Researcher: The target is a DUF2958 domain-containing protein: MQLITDEIRRQLPPLYTTENTSDPVAWVKYFTPDSSWTWYAAEFDGQDTFFGLVQGLEEELGYFSLAELQQARGPSGLPIERDLHFQPTPLSQLRQRIRT

The starting nanobody, numbered sequentially along its chain, is: DVQLVESGGGLVQPGGSLRLSCAYSGSVSRIYRMDWYRQAPGKERELVAGIVIKLGMFADSTNYADSVKGRFTISRDSAKNTVYLQMNSLKPEDTAVYYCNAVLFRESGEYDYWGQGTQVTVSS

This is the structural model for those sequences.
């Protein structure tokens, strides 16, 4: 499955452009079909590096690699997939409730 | 902007162990990489260990100077916003000020942030 397309490249802003944005938009969702990990991309450098929200056993905001997503396999040997039905969504609507 | 605070340095015998901590705060999601450097008197600052932060199912990527491989371990606790350097089998040659460094990329370029350092002394 193609994880990056010309349309996605056009939609994703460059790295760091949302640094001062209070609620960046995720444009792309990747997921493991055989486990519970999800990557929501908000920025992309055009080559390899995304910035966004990653959820699974933990939730963390940071950088992740296109090449690593393409090479990865889940516990049953399944590749990471792109959610073809994902609509652009502000990160605040995707985050789990913050625990204090 | 990132603030870094090192701790855990001190005086130790050869063969002993120490664990250094680097607590980071501020724009923590934009940190790409954390490094430990050291500088002995009269020498240039040298890279000791580095960690590239990975998210999700991916393990952090680590690297070490040849002089510390097998003795030092860099690790990260994301819940505590802290990077550690576990130093085992310490030698007098490891005596130095140890610095934590965070690397961020911004639109205008790469930015390095440094702690103030913590002294490690291995008595011979």
């Amino acid at each position: 499955m193609q994880l990056i397309t010309d349309e996605i490249r056009r939609q994703l802003p460059p790295l760091y452009t949302t640094e001062n944005t209070s609620d960046p938009v995720a444009w792309v969702k990747y997921f493991t079909p055989d486990s519970s990990w999800t990557w929501y991309a908000a920025e992309f450098d055009g080559q390899d590096t995304f910035f966004g929200l990653v959820q699974g056993l933990e939730e963390e905001l940071g950088y992740f690699s296109l090449a690593e997503l393409q090479q990865a396999r889940g516990p049953s040997g399944l590749p990471i997939e792109r959610d073809l039905h994902f609509q652009p969504t502000p990160l605040s609507q995707l985050r789990q409730r913050i625990r204090t | 902007d990132v603030q870094l605070v090192e701790s855990g340095g001190g005086l130790v015998q050869p063969g002993g162990s120490l664990r250094l901590s680097c607590a980071y705060s501020g724009s923590v999601s934009r940190i790409y990489r954390m490094d430990w450097y050291r500088q002995a008197p009269g020498k240039e600052r040298e890279l000791v260990a580095g960690i590239v932060i990975k998210l999700g199912m991916f393990a952090d990527s680590t690297n070490y100077a040849d002089s510390v491989k097998g003795r030092f371990t860099i690790s990260r606790d994301s819940a505590k916003n802290t990077v550690y350097l576990q130093m085992n089998s310490l030698k007098p040659e490891d005596t130095a000020v140890y610095y934590c460094n965070a690397v961020l990329f911004r639109e205008s370029g790469e930015y390095d942030y440094w702690g103030q350092g913590t002294q490690v002394t291995v008595s011979s």

Modeller: All structures and binding effects here come from computer models of the interface, not from measurements.

Researcher: The first trial replaces S with Y at position 29 and Y with S at 32, both in CDR1, and G with A at 56 in CDR2. True or false: the binder no longer binds as well as the starting design.

Modeller: True, predicted binding is far weaker. Position 29 still rests on target F51 and L61, and 32 on target Y63, but binder F58 loses target W39 and E68, and binder R30 loses target Y16. The larger side chains may unsettle the loops, though no single replacement can be blamed. The starting design remains the current lead.

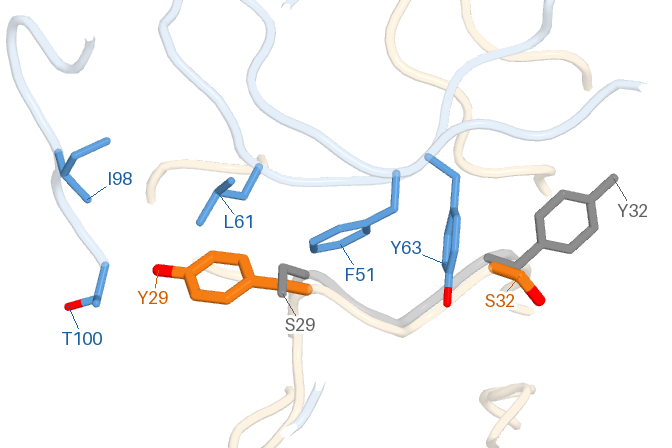
Binder S to Y at 29 and Y to S at 32 near target F51, L61 and Y63, with old side chains gray, new ones orange and target residues blue. The close-ups each come from a single predicted structure, whose polar contacts are dashed; a bond that most other predictions lack is treated as absent in the text.

Researcher: Could E to K at position 107, in CDR3, boost affinity?

Modeller: No, predicted binding stays level. Both side chains only graze target Y16, so the charge reversal seems to have little to act on. It is not kept.

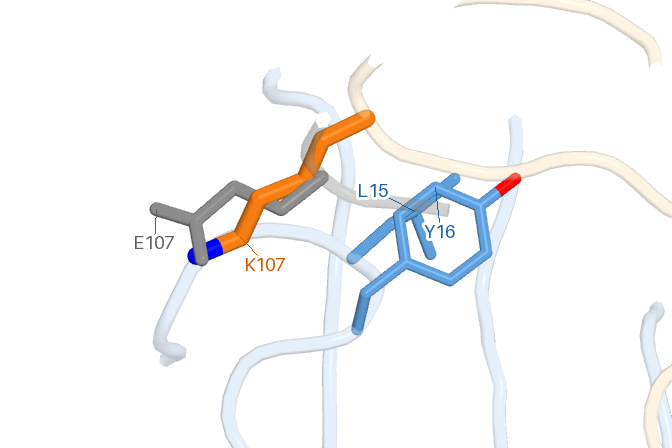
E to K at 107, beside target L15 and Y16.

Researcher: Would you expect F to I at position 105, in CDR3, to help engage the target?

Modeller: No, modelled engagement seems unaffected. F105 lies against target Y16 and makes a backbone hydrogen bond to it. Isoleucine instead touches target L15 and Y63, with its backbone bonding to Y63. CDR1 gains polar contacts with target E19, while framework R76 loses its salt bridge to target E60. These trades apparently cancel, and the current lead stands.

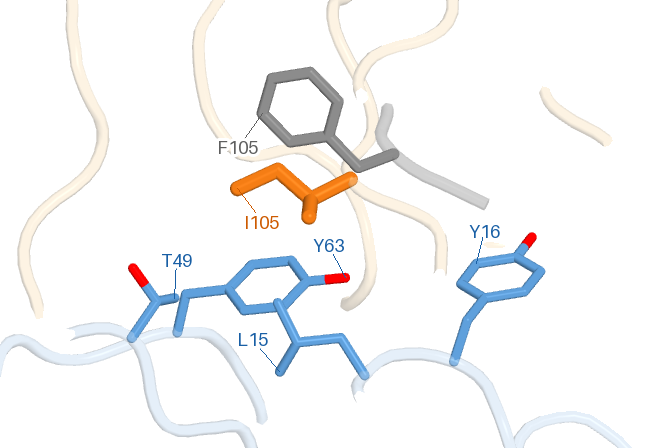
F to I at 105, with target L15, Y16 and Y63.

Researcher: Do S to Y at position 29, R to M at 30 and M to L at 57 bring about stronger binding?

Modeller: No, predicted binding weakens sharply, and the variant has no reliable placement on the target. In the current lead, R30 forms a salt bridge with target E43 and a hydrogen bond with target T18, while M57 leans on target W37 and W39. Uncharged methionine cannot keep that salt bridge, a plausible but unisolated cause. All three are dropped.

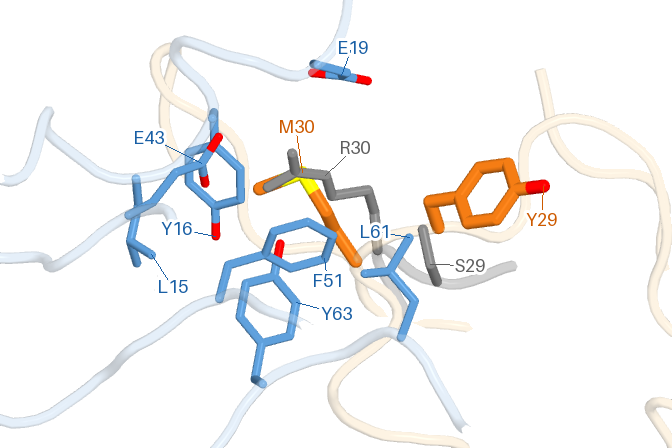
S to Y at 29 and R to M at 30, laid onto the earlier pose near target E43, F51 and L61.

Researcher: With S to W at position 29, K to Y at 54 and G to F at 56, does the binder still hold on as well?

Modeller: No, it is predicted to hold on less well, and its pose shifts. W29 still meets target F51 and L61. Position 54 trades its salt bridge with target E68 for contacts with target T49 and Y63 to S65. F56 settles onto target W37 and W39 as binder M57 leaves them, so the added bulk seems to displace existing packing. None is kept.

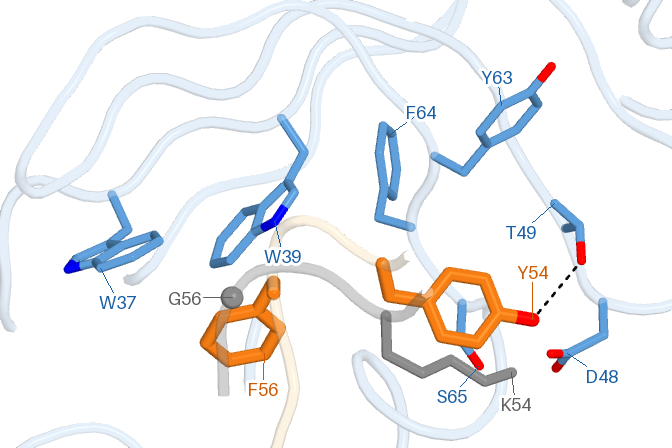
G to F at 56 and K to Y at 54, with the old binder laid onto the new pose near target W37, W39 and T49.

Researcher: Suppose we introduce V to I at position 28, Y to F at 32 and E to K at 107. What happens to binding?

Modeller: Predicted binding increases, making this the current lead. K107 now lies against target Y16, and its backbone hydrogen-bonds to target E19. Neither I28 nor F32 has a steady contact, but as position 32 leaves target Y63, binder R30 and the backbone of F105 reach it. Framework S78 also bonds to target E58. Since K107 alone was neutral, the gain seems to need one or both CDR1 replacements.

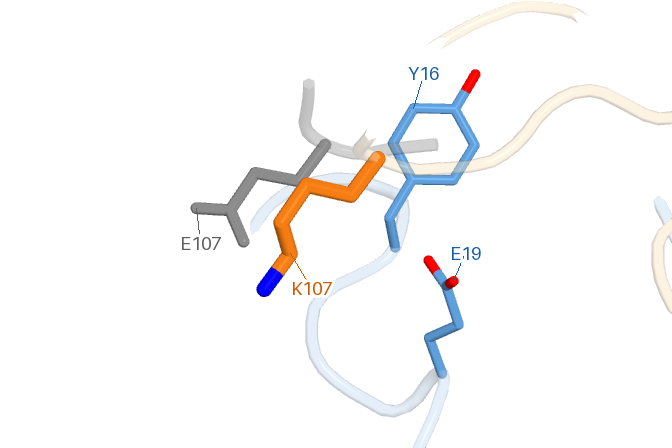
E to K at 107, with target Y16 and E19.

Researcher: True or false: with F to R at position 105, the binder no longer binds as well as the current lead.

Modeller: False, it is predicted to bind better, and R105 is carried forward. It keeps the contact with target Y16 and the backbone bond to target Y63, and adds packing against Y63. Arginine's flat, positive tip often pairs well with aromatic rings, which may explain the gain.

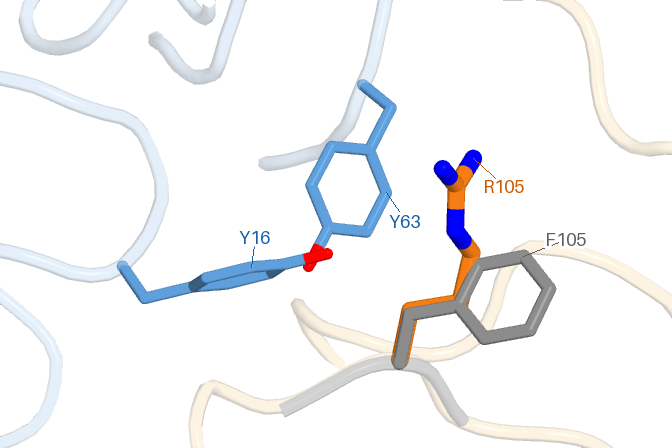
F to R at 105, with target Y16 and Y63.

Researcher: Could L to Q at position 55, in CDR2, boost affinity?

Modeller: No, it likely reduces binding greatly, so leucine stays. Glutamine touches the same target V54, E60 and G62 and even hydrogen-bonds to E60, while binder R105 loses its packing on target Y63. This spot probably wants a nonpolar side chain, and one hydrogen bond may not repay the cost of burying an amide.

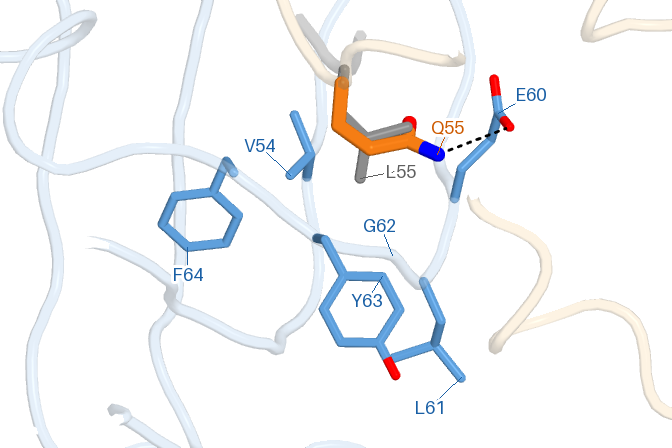
L to Q at 55, with target V54, E60 and G62.

Researcher: Would you expect L to I at position 55, G to L at 56 and F to Y at 58 to help engagement?

Modeller: No, they are predicted to hinder it badly. I55 keeps leucine's partners and adds backbone bonds. L56 presses onto target W39 and E68, both of which position 58 loses, and binder K54 loses its salt bridge to E68. That suggests crowding within CDR2. The current lead is unchanged.

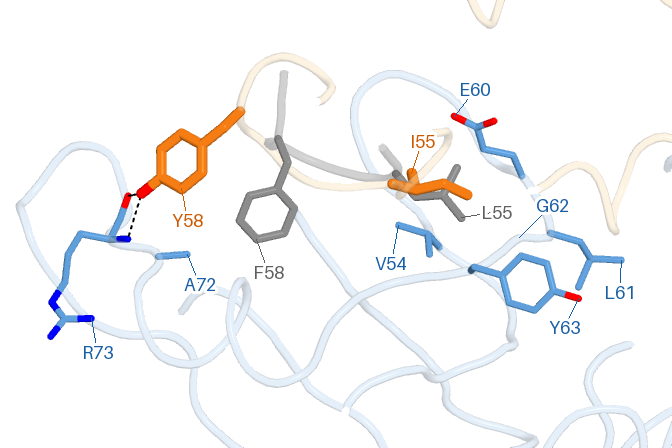
L to I at 55 and F to Y at 58, with target V54, E60, A72 and R73.

Researcher: Does D to N at position 112, in CDR3, bring about stronger binding?

Modeller: No, predicted binding matches the current lead, which stays. Neither side chain makes steady contact with the target, so removing the charge seems to matter little.

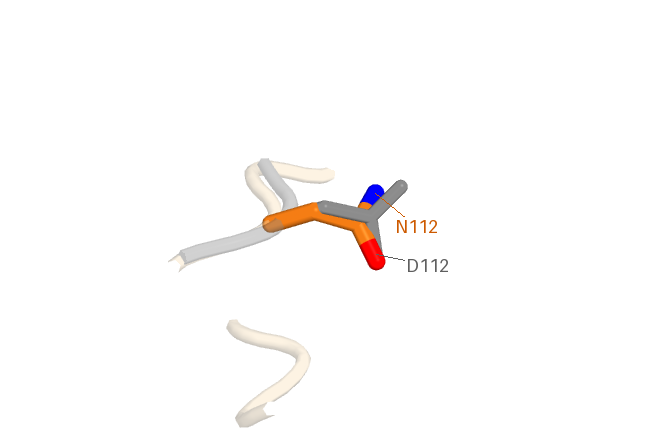
D to N at 112, with no target residue close enough to draw.

Researcher: With M to A at position 57, R to F at 105 and R to Y at 106, does the binder still hold on as well?

Modeller: No, its modelled hold is much weaker. Alanine hardly reaches target W37 and W39, which methionine covered. F105 keeps target Y16 but loses Y63, and Y106 gains packing on target E19. Reverting 105 undoes an earlier gain, and uncovering the tryptophans plausibly adds to the cost. These are discarded.

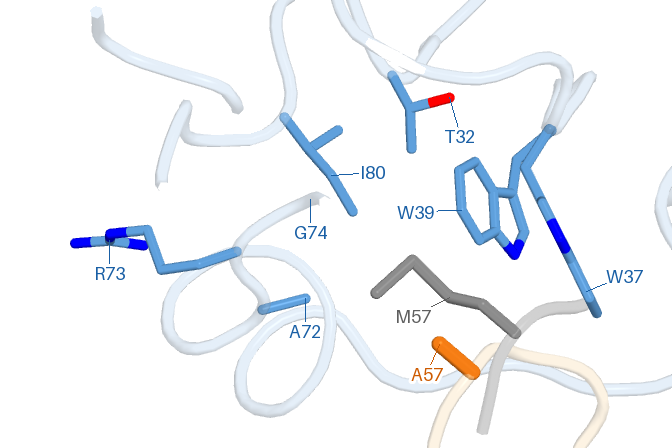
M to A at 57, with target W37 and W39.

Researcher: What happens to binding if we introduce S to G at position 29, R to P at 30 and G to A at 56?

Modeller: Predicted binding falls steeply. G29 lets go of target F51 and L61. P30 still touches target F51 and Y63 but cannot form the salt bridge to E43. Near A56, binder F58 loses target W39 and L69. Both loops suffer, so the blame cannot be divided, and the current lead stays.

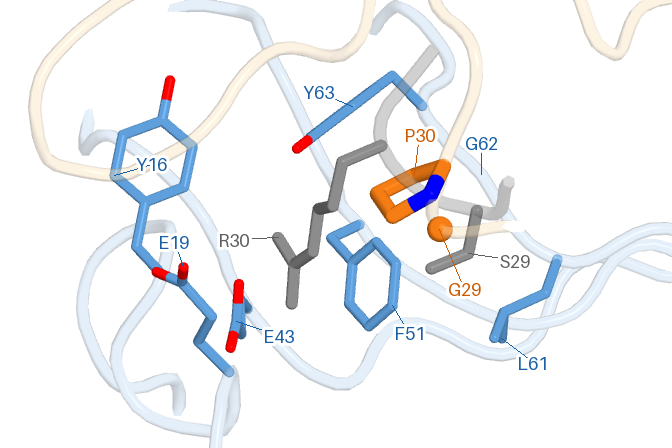
R to P at 30 and S to G at 29, with target E43, F51 and L61.

Researcher: True or false: with Y to H at position 111, in CDR3, the binder no longer binds as well.

Modeller: False, it is predicted to bind just as well. Neither ring has a lasting target contact, and the replacement is not adopted.

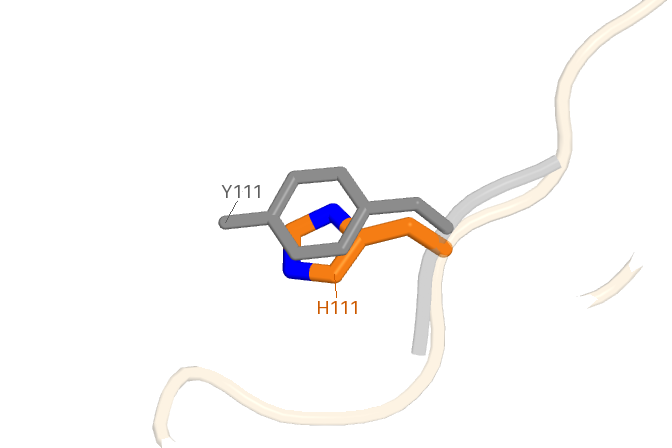
Y to H at 111, with no target residue close enough to draw.

Researcher: Could S to D at position 108, in CDR3, boost affinity?

Modeller: No, binding likely stays level. Like serine, aspartate finds no steady partner on the target, so S108 stays.

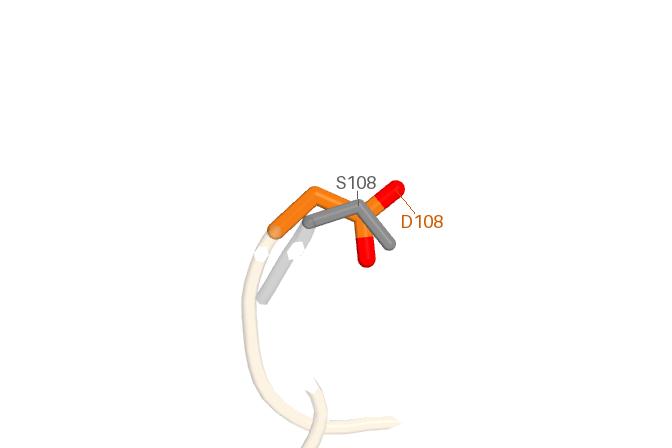
S to D at 108, with no target residue close enough to draw.

Researcher: Would you expect R to F at position 30, L to Q at 55 and R to V at 105 to help engagement?

Modeller: No, they should hinder it severely, and no dependable pose emerges. They remove the charge that pairs with target E43, the leucine against target V54 and the arginine against target Y16 and Y63. Q55 was already very costly alone, so the other two cannot be judged. None is kept.

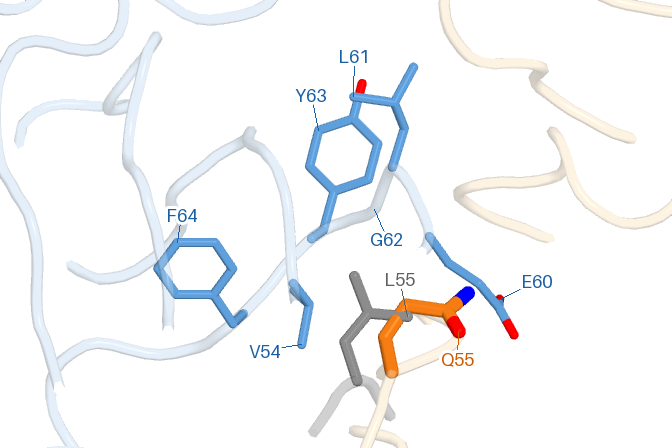
L to Q at 55, with target V54, E60 and G62.

Researcher: Does F to Y at position 58 alone bring about stronger binding?

Modeller: No, computed binding matches the current lead, so F58 stays. Tyrosine keeps target E68 and A72 and swaps W39 and L69 for Q71, hydrogen-bonding to its backbone. Binder L55 gains backbone bonds, while R105 loses its packing on target Y63. Either ring seems acceptable, so the earlier loss with Y58 probably involved the replacements at 55 or 56.

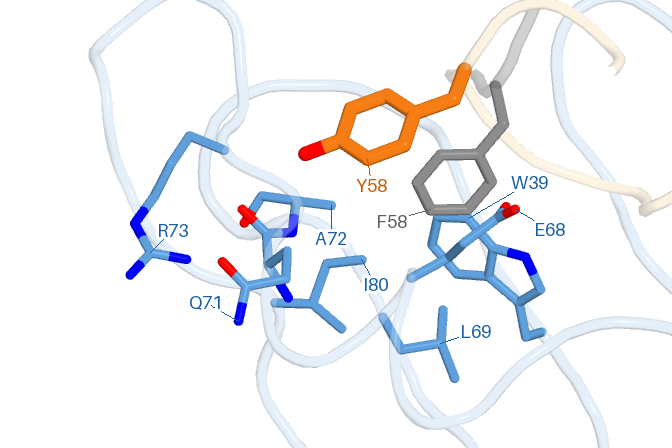
F to Y at 58, with target W39, E68, Q71 and A72.

Researcher: With F to M at position 32, G to P at 56 and R to Y at 105, does the binder still hold on as well?

Modeller: No, it is predicted to hold on far less well. M32 gains contact with target Y63, and P56 with target W37 and W39. However, Y105 loses Y63 and keeps only target Y16, and binder K54 stops packing against target E68. Rigid proline may also strain a loop shaped around glycine. The current lead stands.

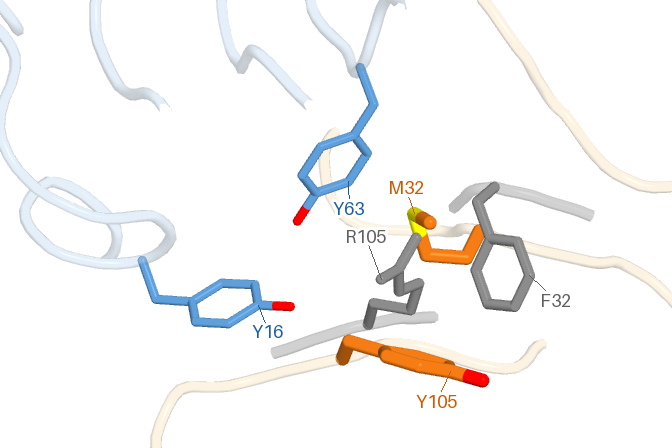
R to Y at 105 and F to M at 32, with target Y16 and Y63.

Researcher: Suppose we introduce R to E at position 105. What happens to binding?

Modeller: Predicted binding decreases, so arginine stays. Glutamate still touches target Y16 but loses both the packing and the backbone bond with target Y63. A shorter, negative side chain probably suits these rings less well, especially with target E19 and E43 in the area.

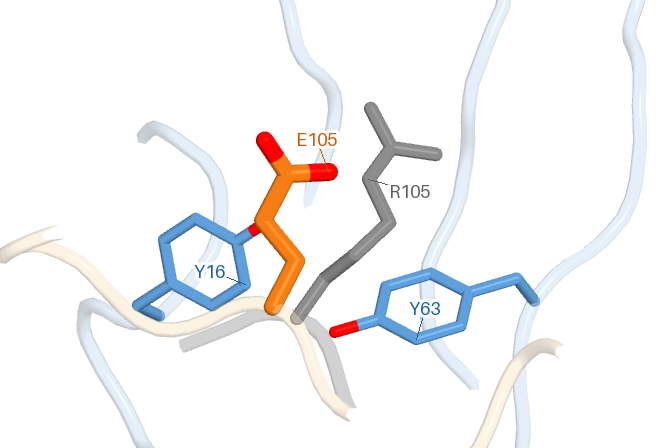
R to E at 105, with target Y16 and Y63.

Researcher: True or false: with V to K at position 103, Y to H at 111 and D to N at 112, all in CDR3, the binder no longer binds as well.

Modeller: False, predicted binding improves, and all three are kept. None touches the target steadily before or after, so contacts do not explain it. H111 and N112 were each neutral alone, which points to K103 or the combination. A more positive loop might suit this acidic surface, but that is conjecture.

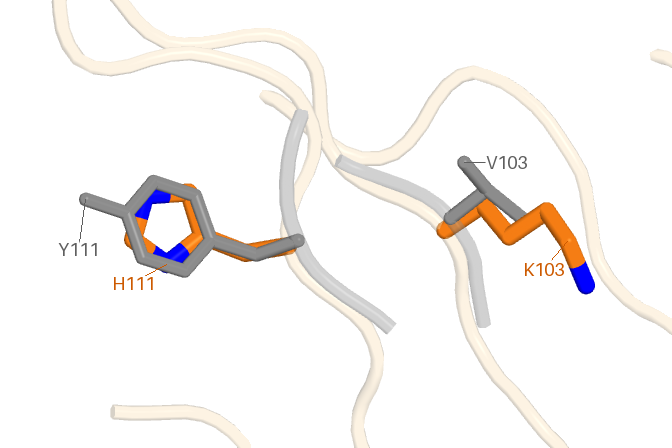
V to K at 103 and Y to H at 111, with no target residue close enough to draw.

Researcher: Which design is best overall?

Modeller: That last variant, predicted to bind far better than the start, with a confidently modelled interface. It carries I28, F32, K103, R105, K107, H111 and N112: DVQLVESGGGLVQPGGSLRLSCAYSGSISRIFRMDWYRQAPGKERELVAGIVIKLGMFADSTNYADSVKGRFTISRDSAKNTVYLQMNSLKPEDTAVYYCNAKLRRKSGEHNYWGQGTQVTVSS

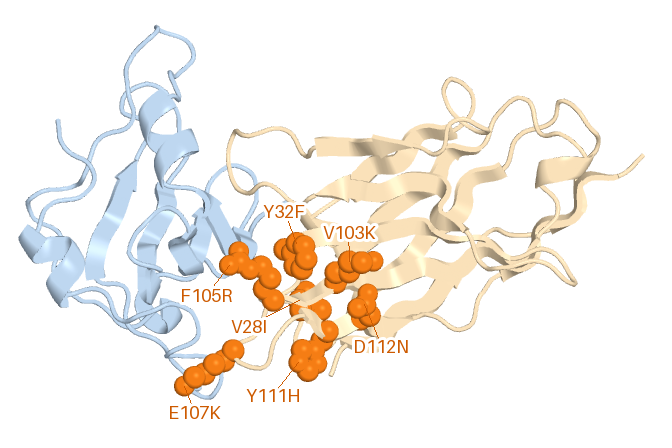
The final complex, with the target pale blue, the binder pale orange and side chains that differ from the start as orange spheres.

Researcher: What does this target want from a binder?

Modeller: The predictions favor a nonpolar CDR2 core flanked by positive charges. Binder L55 sits on target V54, E60 and G62, M57 covers target W37 and W39, and an aromatic ring at 58, F or Y, meets target E68 and A72. Around them, binder R30, K54 and R76 pair with target E43, E68 and E60, respectively, and small S29 rests on target F51 and L61. In CDR3, arginine is favored at 105, against target Y63, while K107 lies on target Y16. Positions 108, 111 and 112 tolerate the replacements tried.

The clearest things to avoid are glutamine at 55 and glutamate at 105. Every variant that replaced S29, R30, K54, G56 or M57 also had weaker predicted binding. Those replacements always came in groups, so preserving these residues is a sensible precaution, though none is shown to be essential on its own.